Designing a nanobody against a Nocardiaceae carrier domain-containing protein

A valine on the face of a helix marks the middle of the site on this target, a carrier domain-containing protein from Nocardiaceae. The binder is a nanobody (VHH), numbered sequentially along its chain rather than by an antibody scheme.

Target sequence: MVRSSLERAGRLPVDPWALADDDNLFDAGLSSHASVAVLVDLEESAQVEFPDHLLRRSTFSTIATIRDALDHVAALVPASDELAKGVAR

Starting nanobody: EVQLVESGGGLVQPGGSLTLSCAASGFSITGALMAWYRQAPGKKRELVAYIDSLGNTKYMKSVKGRFTISRDNAKNSVYLQMNSLRAEDTAVYYCAAIDEETMPRYWGQGTLVTVSS

Structure prediction before any mutation:
Amino acid sequence: MVRSSLERAGRLPVDPWALADDDNLFDAGLSSHASVAVLVDLEESAQVEFPDHLLRRSTFSTIATIRDALDHVAALVPASDELAKGVAR
Amino acid sequence: EVQLVESGGGLVQPGGSLTLSCAASGFSITGALMAWYRQAPGKKRELVAYIDSLGNTKYMKSVKGRFTISRDNAKNSVYLQMNSLRAEDTAVYYCAAIDEETMPRYWGQGTLVTVSS
């Protein structure tokens, strides 16, 4: 999910699938404008809305920090949505 | 004080067109990703389209080819041209801005679009 979003919107000069989870994304070429595009792409893909306290550059430092933020937001998903997904899966 | 003010919503027949406008004040959109979201009754707010500070755009699948997002940095405004409207496009449409340097997200109050015969 995170690597797919970086591929779609990150505009990185390297293949996101070749990055380690703890590689610094800004050092790898993630720009400020691309990090916001990745944010919006992740929200659409995961069907979540990031809370304001996660809307900061440190969230986008690595694949791991992005994944941790997504996991935190996914834990806030209402039970009715999770039940619907669980039945289909 | 940051404000986003949407306009252009209304009642339109299926197959019709509308242009939504979003005027920003209190900040410059030049360095921001600008987006339109929509929320139908009883549903989650969903992304419709965005345009980043470099002019890159993305559209949700169901509106691609029918909707066009554009920005006018000189007027500090963003637009959504909606063509070939369908009943399923009925929603409150929200303008949003995310400053690419600092990452705060701002929301407008919304403008209602109703597509009905």

Every structure and outcome here comes from a computer model of the interface, and none has been confirmed by experiment.

That valine, target V36, initially meets binder L33 in CDR1 and I98, E100 and M103 in CDR3. Nearby, binder L47 and Y50 cover target V40, while binder R45, K58 and R105 form salt bridges with target E49, D41 and E43, respectively. Each round mutates the best design so far, called the reference, and is compared with it.

Round 1. What happens with T30->S in CDR1, plus I98->G and D99->I in CDR3? Result: the nanobody is far less likely to bind, by the model, and the starting design remains the reference. Binder I98 lies against target V36 in the reference, whereas D99 only grazes it and T30 has no stable partner. The variant cannot be placed reliably. Glycine removes a hydrophobic side chain and may loosen the loop, but its effect is not isolated.

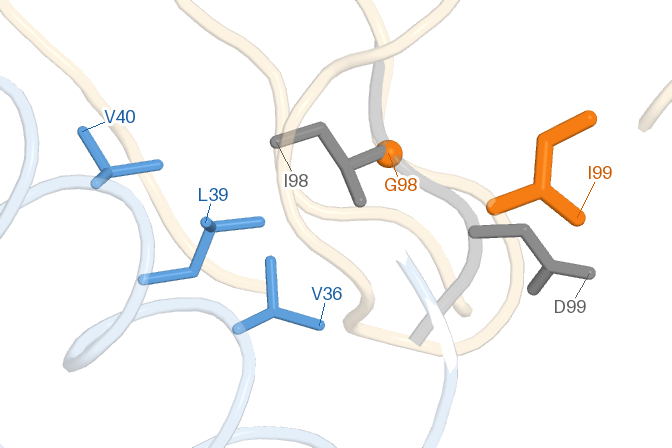
I98->G and D99->I are overlaid on the reference pose, with old side chains in gray, new ones in orange and target V36, L39 and V40 in blue. Each close-up shows one of several predicted models, with close polar atoms joined by dashes; the text goes by what most predictions agree on, which may be fewer bonds.

Round 2. How do the CDR3 mutations T102->I, M103->Y and R105->H fare? Result: they are expected to hurt badly and are dropped. In the reference, binder M103 nestles among target V36, L55, R56, R57 and F60, and T102 brushes L55. Binder R105 pairs with target E43, hydrogen-bonds to the F50 backbone and touches L55. No dependable pose remains, perhaps because histidine lacks arginine's reach and steady charge, or because tyrosine's hydroxyl suits the pocket poorly.

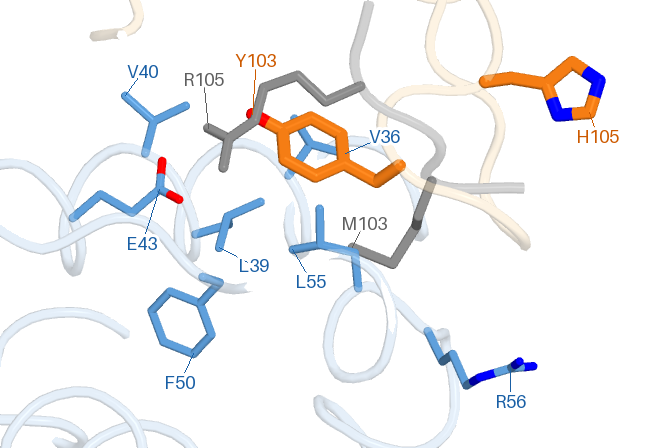
M103->Y and R105->H are shown with target V36, L39, E43, F50, L55 and R56.

Round 3. What follows from L33->M in CDR1 with D52->E and L54->V in CDR2? Result: the modelled interface improves, and this becomes the reference. Binder D52 has no lasting contact, but the longer E52 forms a salt bridge with target R11 and leans on target H33. Binder V54 keeps leucine's contact with that histidine. Binder M33 touches target V36 and A37 but gives up V40, and M103 loses target R57. The new charge pair is a plausible cause, although the mutations arrive together.

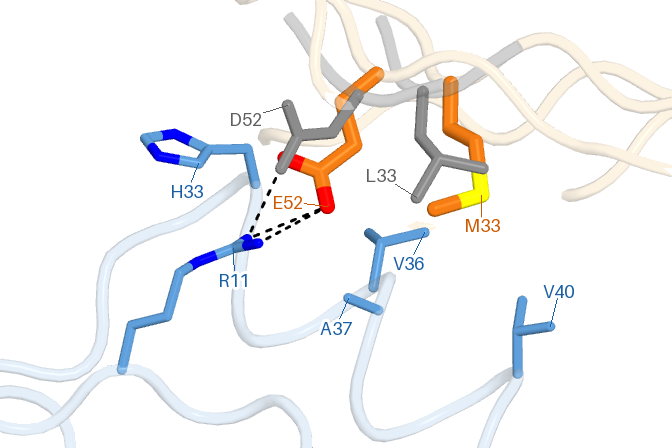
L33->M and D52->E are shown with target R11, H33, V36, A37 and V40.

Round 4. What does M103->A do on its own? Result: the modelled interface deteriorates, so methionine stays. Binder M103 reaches target S35, V36, L55, R56 and F60. Alanine retains only L55, with which it adds a backbone hydrogen bond. Elsewhere, binder P104 picks up target D52, and binder E52 leaves target H33. The new contacts apparently cannot make up for emptying a largely hydrophobic pocket.

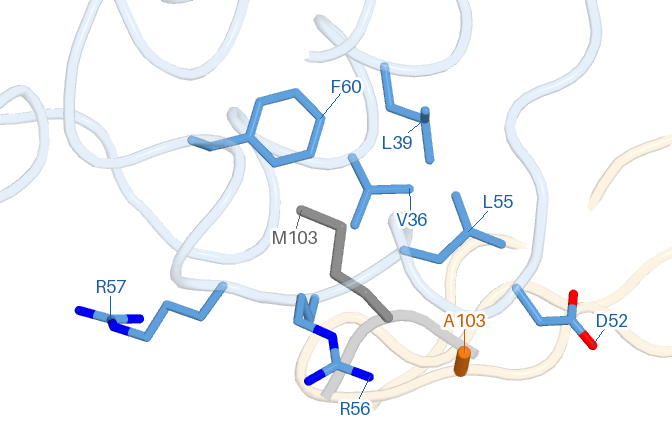
M103->A is shown with target V36, D52, L55, R56 and F60.

Round 5. What if E52->D is combined with I98->R and E100->R? Result: predicted binding becomes much less likely, and the reference stands. Binder E52 normally pairs with target R11, I98 touches V36 and L39, and E100 rests on S32, H33 and V36. The variant has no convincing placement. Shortening the acid may break its salt bridge, while the arginines would bring bulky positive groups onto a mostly nonpolar patch.

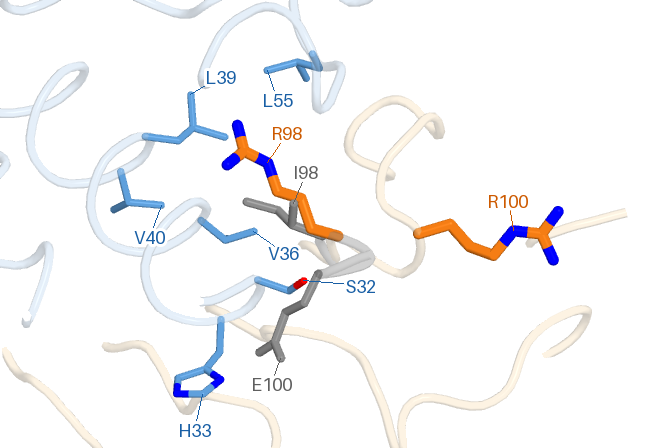
I98->R and E100->R are overlaid on the reference pose beside target S32, H33, V36 and L39.

Round 6. How does the design respond to M33->L, E52->L and M103->F, one in each CDR? Result: the set is expected to hurt and is not kept. Binder L52 touches target H33 and A37 but cannot form the salt bridge with R11. Binder L33 keeps target V36 and trades A37 for V40, while F103 retains methionine's partners and adds target R57. The missing charge pair is a reasonable suspect, though this round cannot separate the effects.

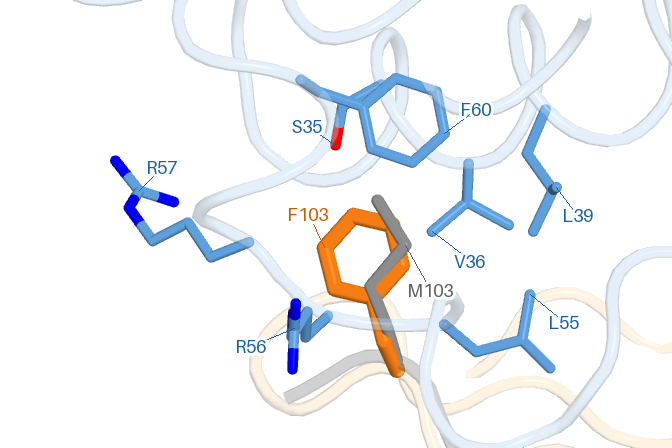
M103->F is shown among target S35, V36, L39, L55, R56, R57 and F60.

Round 7. What comes of E52->D together with E100->H and M103->Q? Result: the modelled interface deteriorates sharply, leaving the reference unchanged. These mutations alter the binder's partners for target R11, for the S32 and H33 end of the helix, and for the pocket by L55 and F60. The new pose is too uncertain to read. Glutamine is close to methionine in length, but its polar amide may be costly to bury, on top of any cost from the other changes.

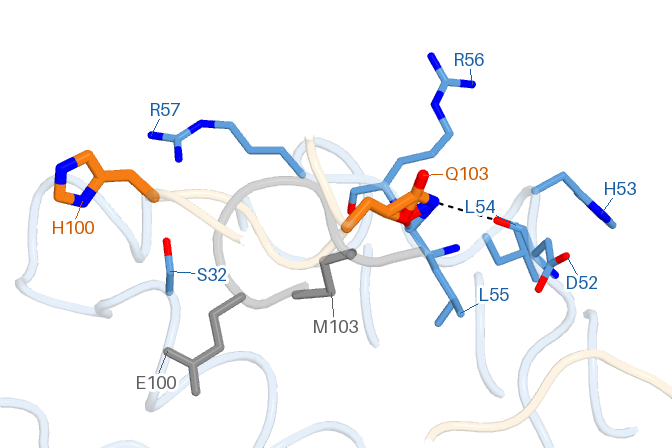
M103->Q and E100->H are shown with target S32 and the stretch from D52 to R57.

Round 8. Where do M33->H, I98->L and E100->S lead? Result: by the model, this variant is far less likely to bind, and it is set aside. In the reference, all these binder positions converge on target V36, with M33 also touching A37, I98 touching L39, and E100 touching S32 and H33. No trustworthy complex emerges. A polar ring, altered branching and a shorter side chain may together spoil the fit around the valine.

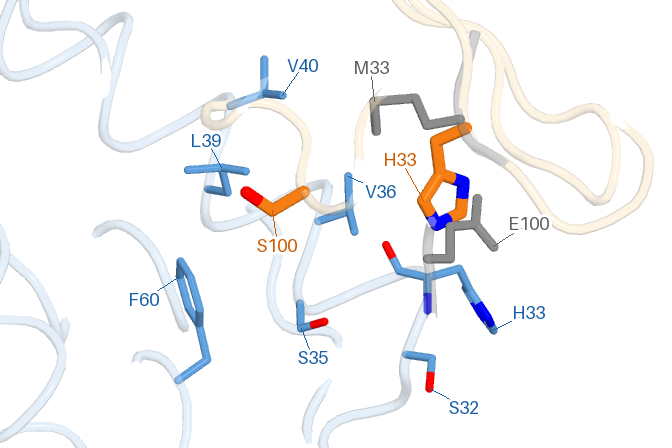
E100->S and M33->H are overlaid on the reference pose near target S32, H33, V36 and V40.

Round 9. Does V54->I in CDR2 make a difference? Result: the prediction is about the same, and valine is retained. Either binder side chain rests against target H33, although binder E52 loses its own contact with that histidine in the variant. The extra carbon finds no new partner, which suggests that valine already supplies the useful packing here.

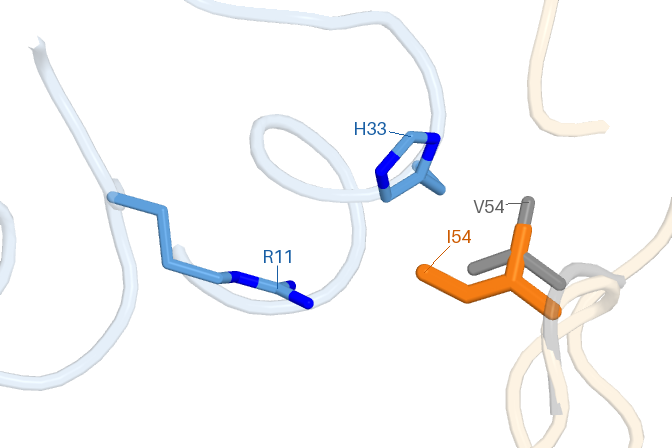
V54->I is shown with target R11 and H33.

Round 10. What is the effect of T57->I in CDR2 with M103->F and P104->A in CDR3? Result: the nanobody is more likely to bind, by the model, and all three mutations enter the reference. Binder F103 occupies methionine's pocket and also reaches target R57. Binder position 57 has no stable contact before or after, and A104 loses proline's faint touch on target L55. The ring is the most visible change, but replacing proline could also alter the loop's shape, so no single mutation earns the credit.

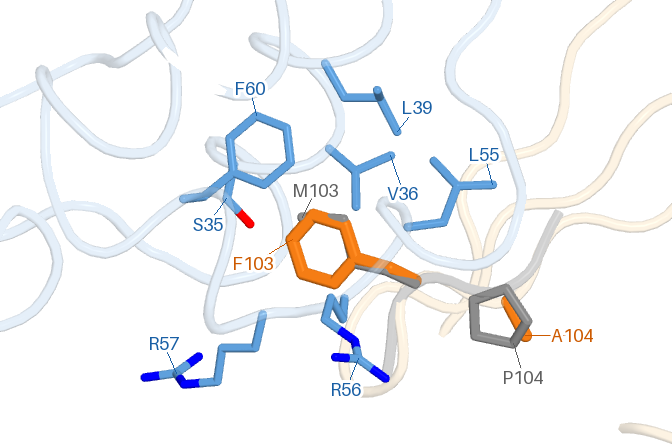
M103->F and P104->A are shown with target V36, L39, L55, R56, R57 and F60.

Round 11. How does G55->D in CDR2 fare? Result: the modelled interface is essentially unchanged, and glycine stays. Neither binder residue makes a lasting contact with the target. The added carboxylate seems to have nothing there to pair with or disturb.

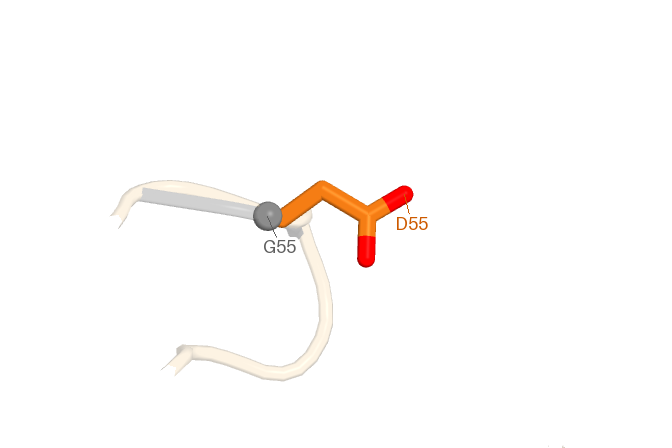
G55->D is shown with no target residue close enough to draw.

Round 12. What happens when D99->I is made alone in CDR3? Result: it is expected to help and is carried forward. Binder position 99 only grazes target V36 with either side chain, so its own contacts do not explain the gain. Binder F103, however, now also touches target L39, hinting at a change in how the loop sits. This mutation is also part of round 1, so the loss there probably arises from its companions or the different background.

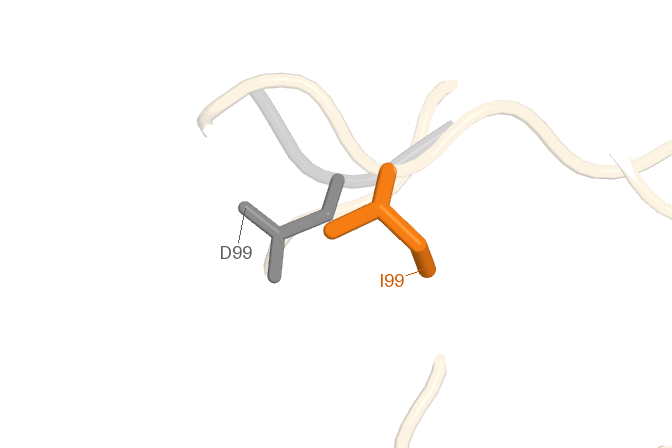
D99->I is shown without target residues, as none lies near enough.

Round 13. What does E52->Q do in CDR2? Result: the model makes binding less likely, so the reference keeps glutamate. Binder Q52 still lies against target H33 and gains a hydrogen bond to its backbone, but the salt bridge with target R11 disappears. Binder E100 also loses target S32. Because glutamine has nearly glutamate's shape without its charge, this comparison points to the value of the charge itself.

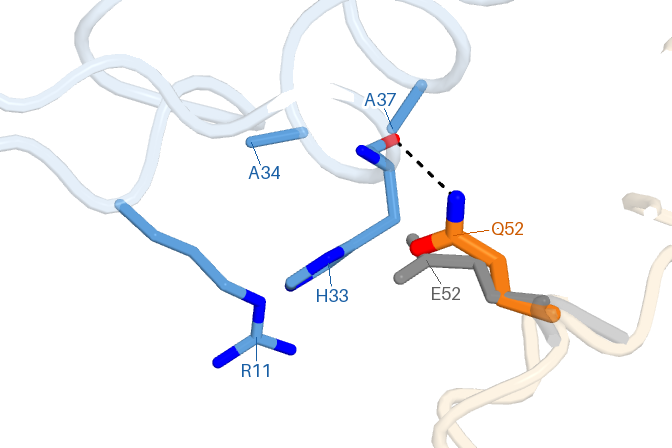
E52->Q is shown with target R11, H33, A34 and A37.

Round 14. What follows from M33->R, Y50->R and R105->T, spread across the CDRs? Result: a large deterioration of the modelled interface, and none is adopted. In the reference, binder M33 covers target V36, A37 and V40, Y50 also meets V40, and R105 engages E43, F50 and L55. The variant settles into no reliable pose. It probably suffers from placing charges on a hydrophobic helix face, from losing R105's polar bonds, or from both.

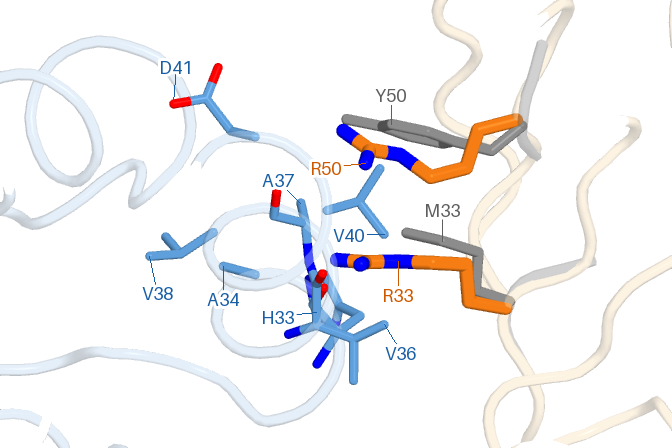
M33->R and Y50->R are overlaid on the reference pose along target H33, V36, A37, V40 and D41.

Round 15. How do T30->S and M33->L in CDR1 combine with I99->F in CDR3? Result: they are expected to hurt, and the reference holds. The mutated binder positions offer little explanation: 30 still has no stable partner, 33 still covers target V36, A37 and V40, and 99 still skims V36. Elsewhere, binder M60 gains target E44 and binder I98 gains target L39, but binder K58 loses its salt bridge with target D41. A small shift in seating may be responsible.

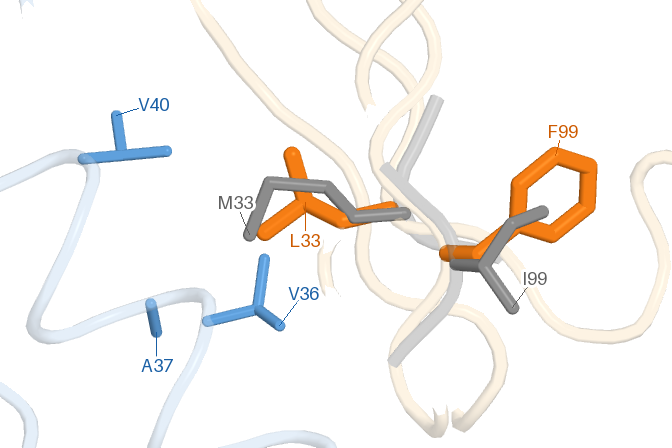
M33->L and I99->F are shown with target V36, A37 and V40.

Round 16. What if CDR3 takes E101->K, T102->E and F103->G? Result: binding is predicted to be far less likely, and the variant is discarded. Binder F103 fills the pocket, whereas glycine merely brushes target D52, L55 and R56. Binder positions 101 and 102 lose their already faint contacts, and E52 leaves target H33. An emptied pocket would agree with round 4, although the altered charges may contribute.

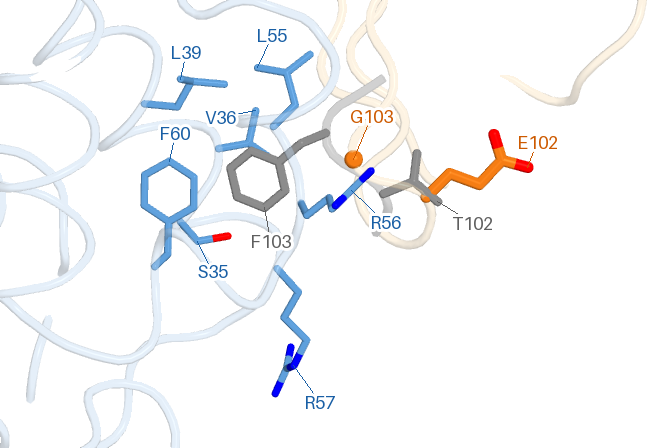
F103->G and T102->E are shown with target V36, L39, L55, R56, R57 and F60.

Round 17. What does F103->M do by itself? Result: the modelled interface holds about level, and phenylalanine remains. Binder M103 keeps target S35, V36, L39, L55, R56 and F60, giving up only R57. A flexible hydrophobic chain seems to serve about as well as a ring here, which cautions against crediting the gain in round 10 to phenylalanine alone.

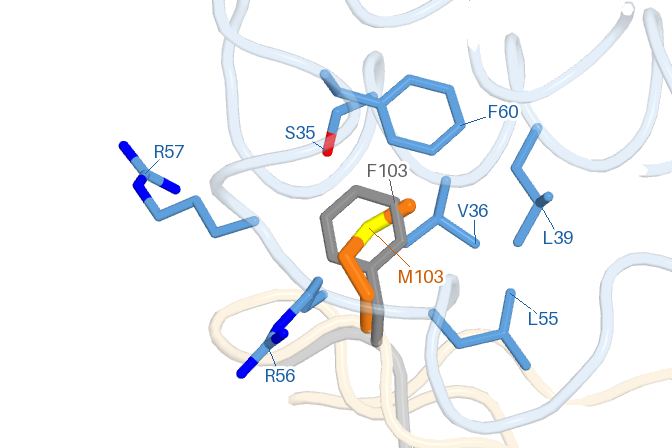
F103->M is shown among target S35, V36, L39, L55, R56, R57 and F60.

Round 18. How does the design respond to M33->V in CDR1? Result: the mutation is expected to hurt, so methionine is kept. Binder M33 spans target V36, A37 and V40, while valine reaches only V36. Binder I98 gains target L39, evidently without making up the difference. Valine is probably too short to cover this part of the helix.

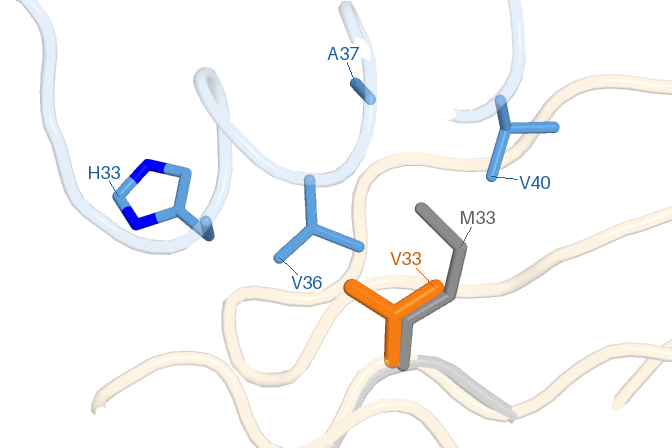
M33->V is shown with target H33, V36, A37 and V40.

The best design overall is the reference established in round 12, carrying L33->M, D52->E, L54->V, T57->I, D99->I, M103->F and P104->A. Its interface is confidently predicted, and by the model it is far more likely to bind than the starting nanobody.

Final nanobody: EVQLVESGGGLVQPGGSLTLSCAASGFSITGAMMAWYRQAPGKKRELVAYIESVGNIKYMKSVKGRFTISRDNAKNSVYLQMNSLRAEDTAVYYCAAIIEETFARYWGQGTLVTVSS

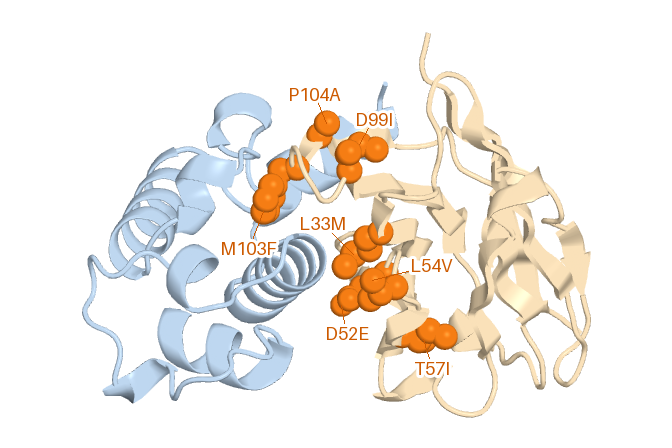
The whole final complex is shown with the target in pale blue, the binder in pale orange and the side chains that differ from the start as orange spheres.

Against this target, the predictions favor a hydrophobic center bordered by charge pairs. Single mutations give the clearest guidance. Binder position 103 does best with a large nonpolar side chain, phenylalanine or methionine, in the pocket lined by target V36, L39, L55 and F60. Binder position 33 favors methionine's reach across target V36, A37 and V40, and binder position 52 favors glutamate opposite target R11. Isoleucine is preferred to aspartate at 99, apparently for indirect reasons, while 54 accepts valine or isoleucine and 55 accepts glycine or aspartate.

The predictions also favor keeping binder Y50, I98 and E100 against the helix and R105 against target E43 and F50, though these are changed only in combinations. Binder R45, L47 and K58 contact target E49, V40 and D41, respectively, in the final model but are never varied. The changes to avoid, by the model, are small side chains at 103, a short one at 33 and loss of the charge at 52. Less certainly, it is also best to keep new polar or positively charged groups off the patch around target V36 and V40.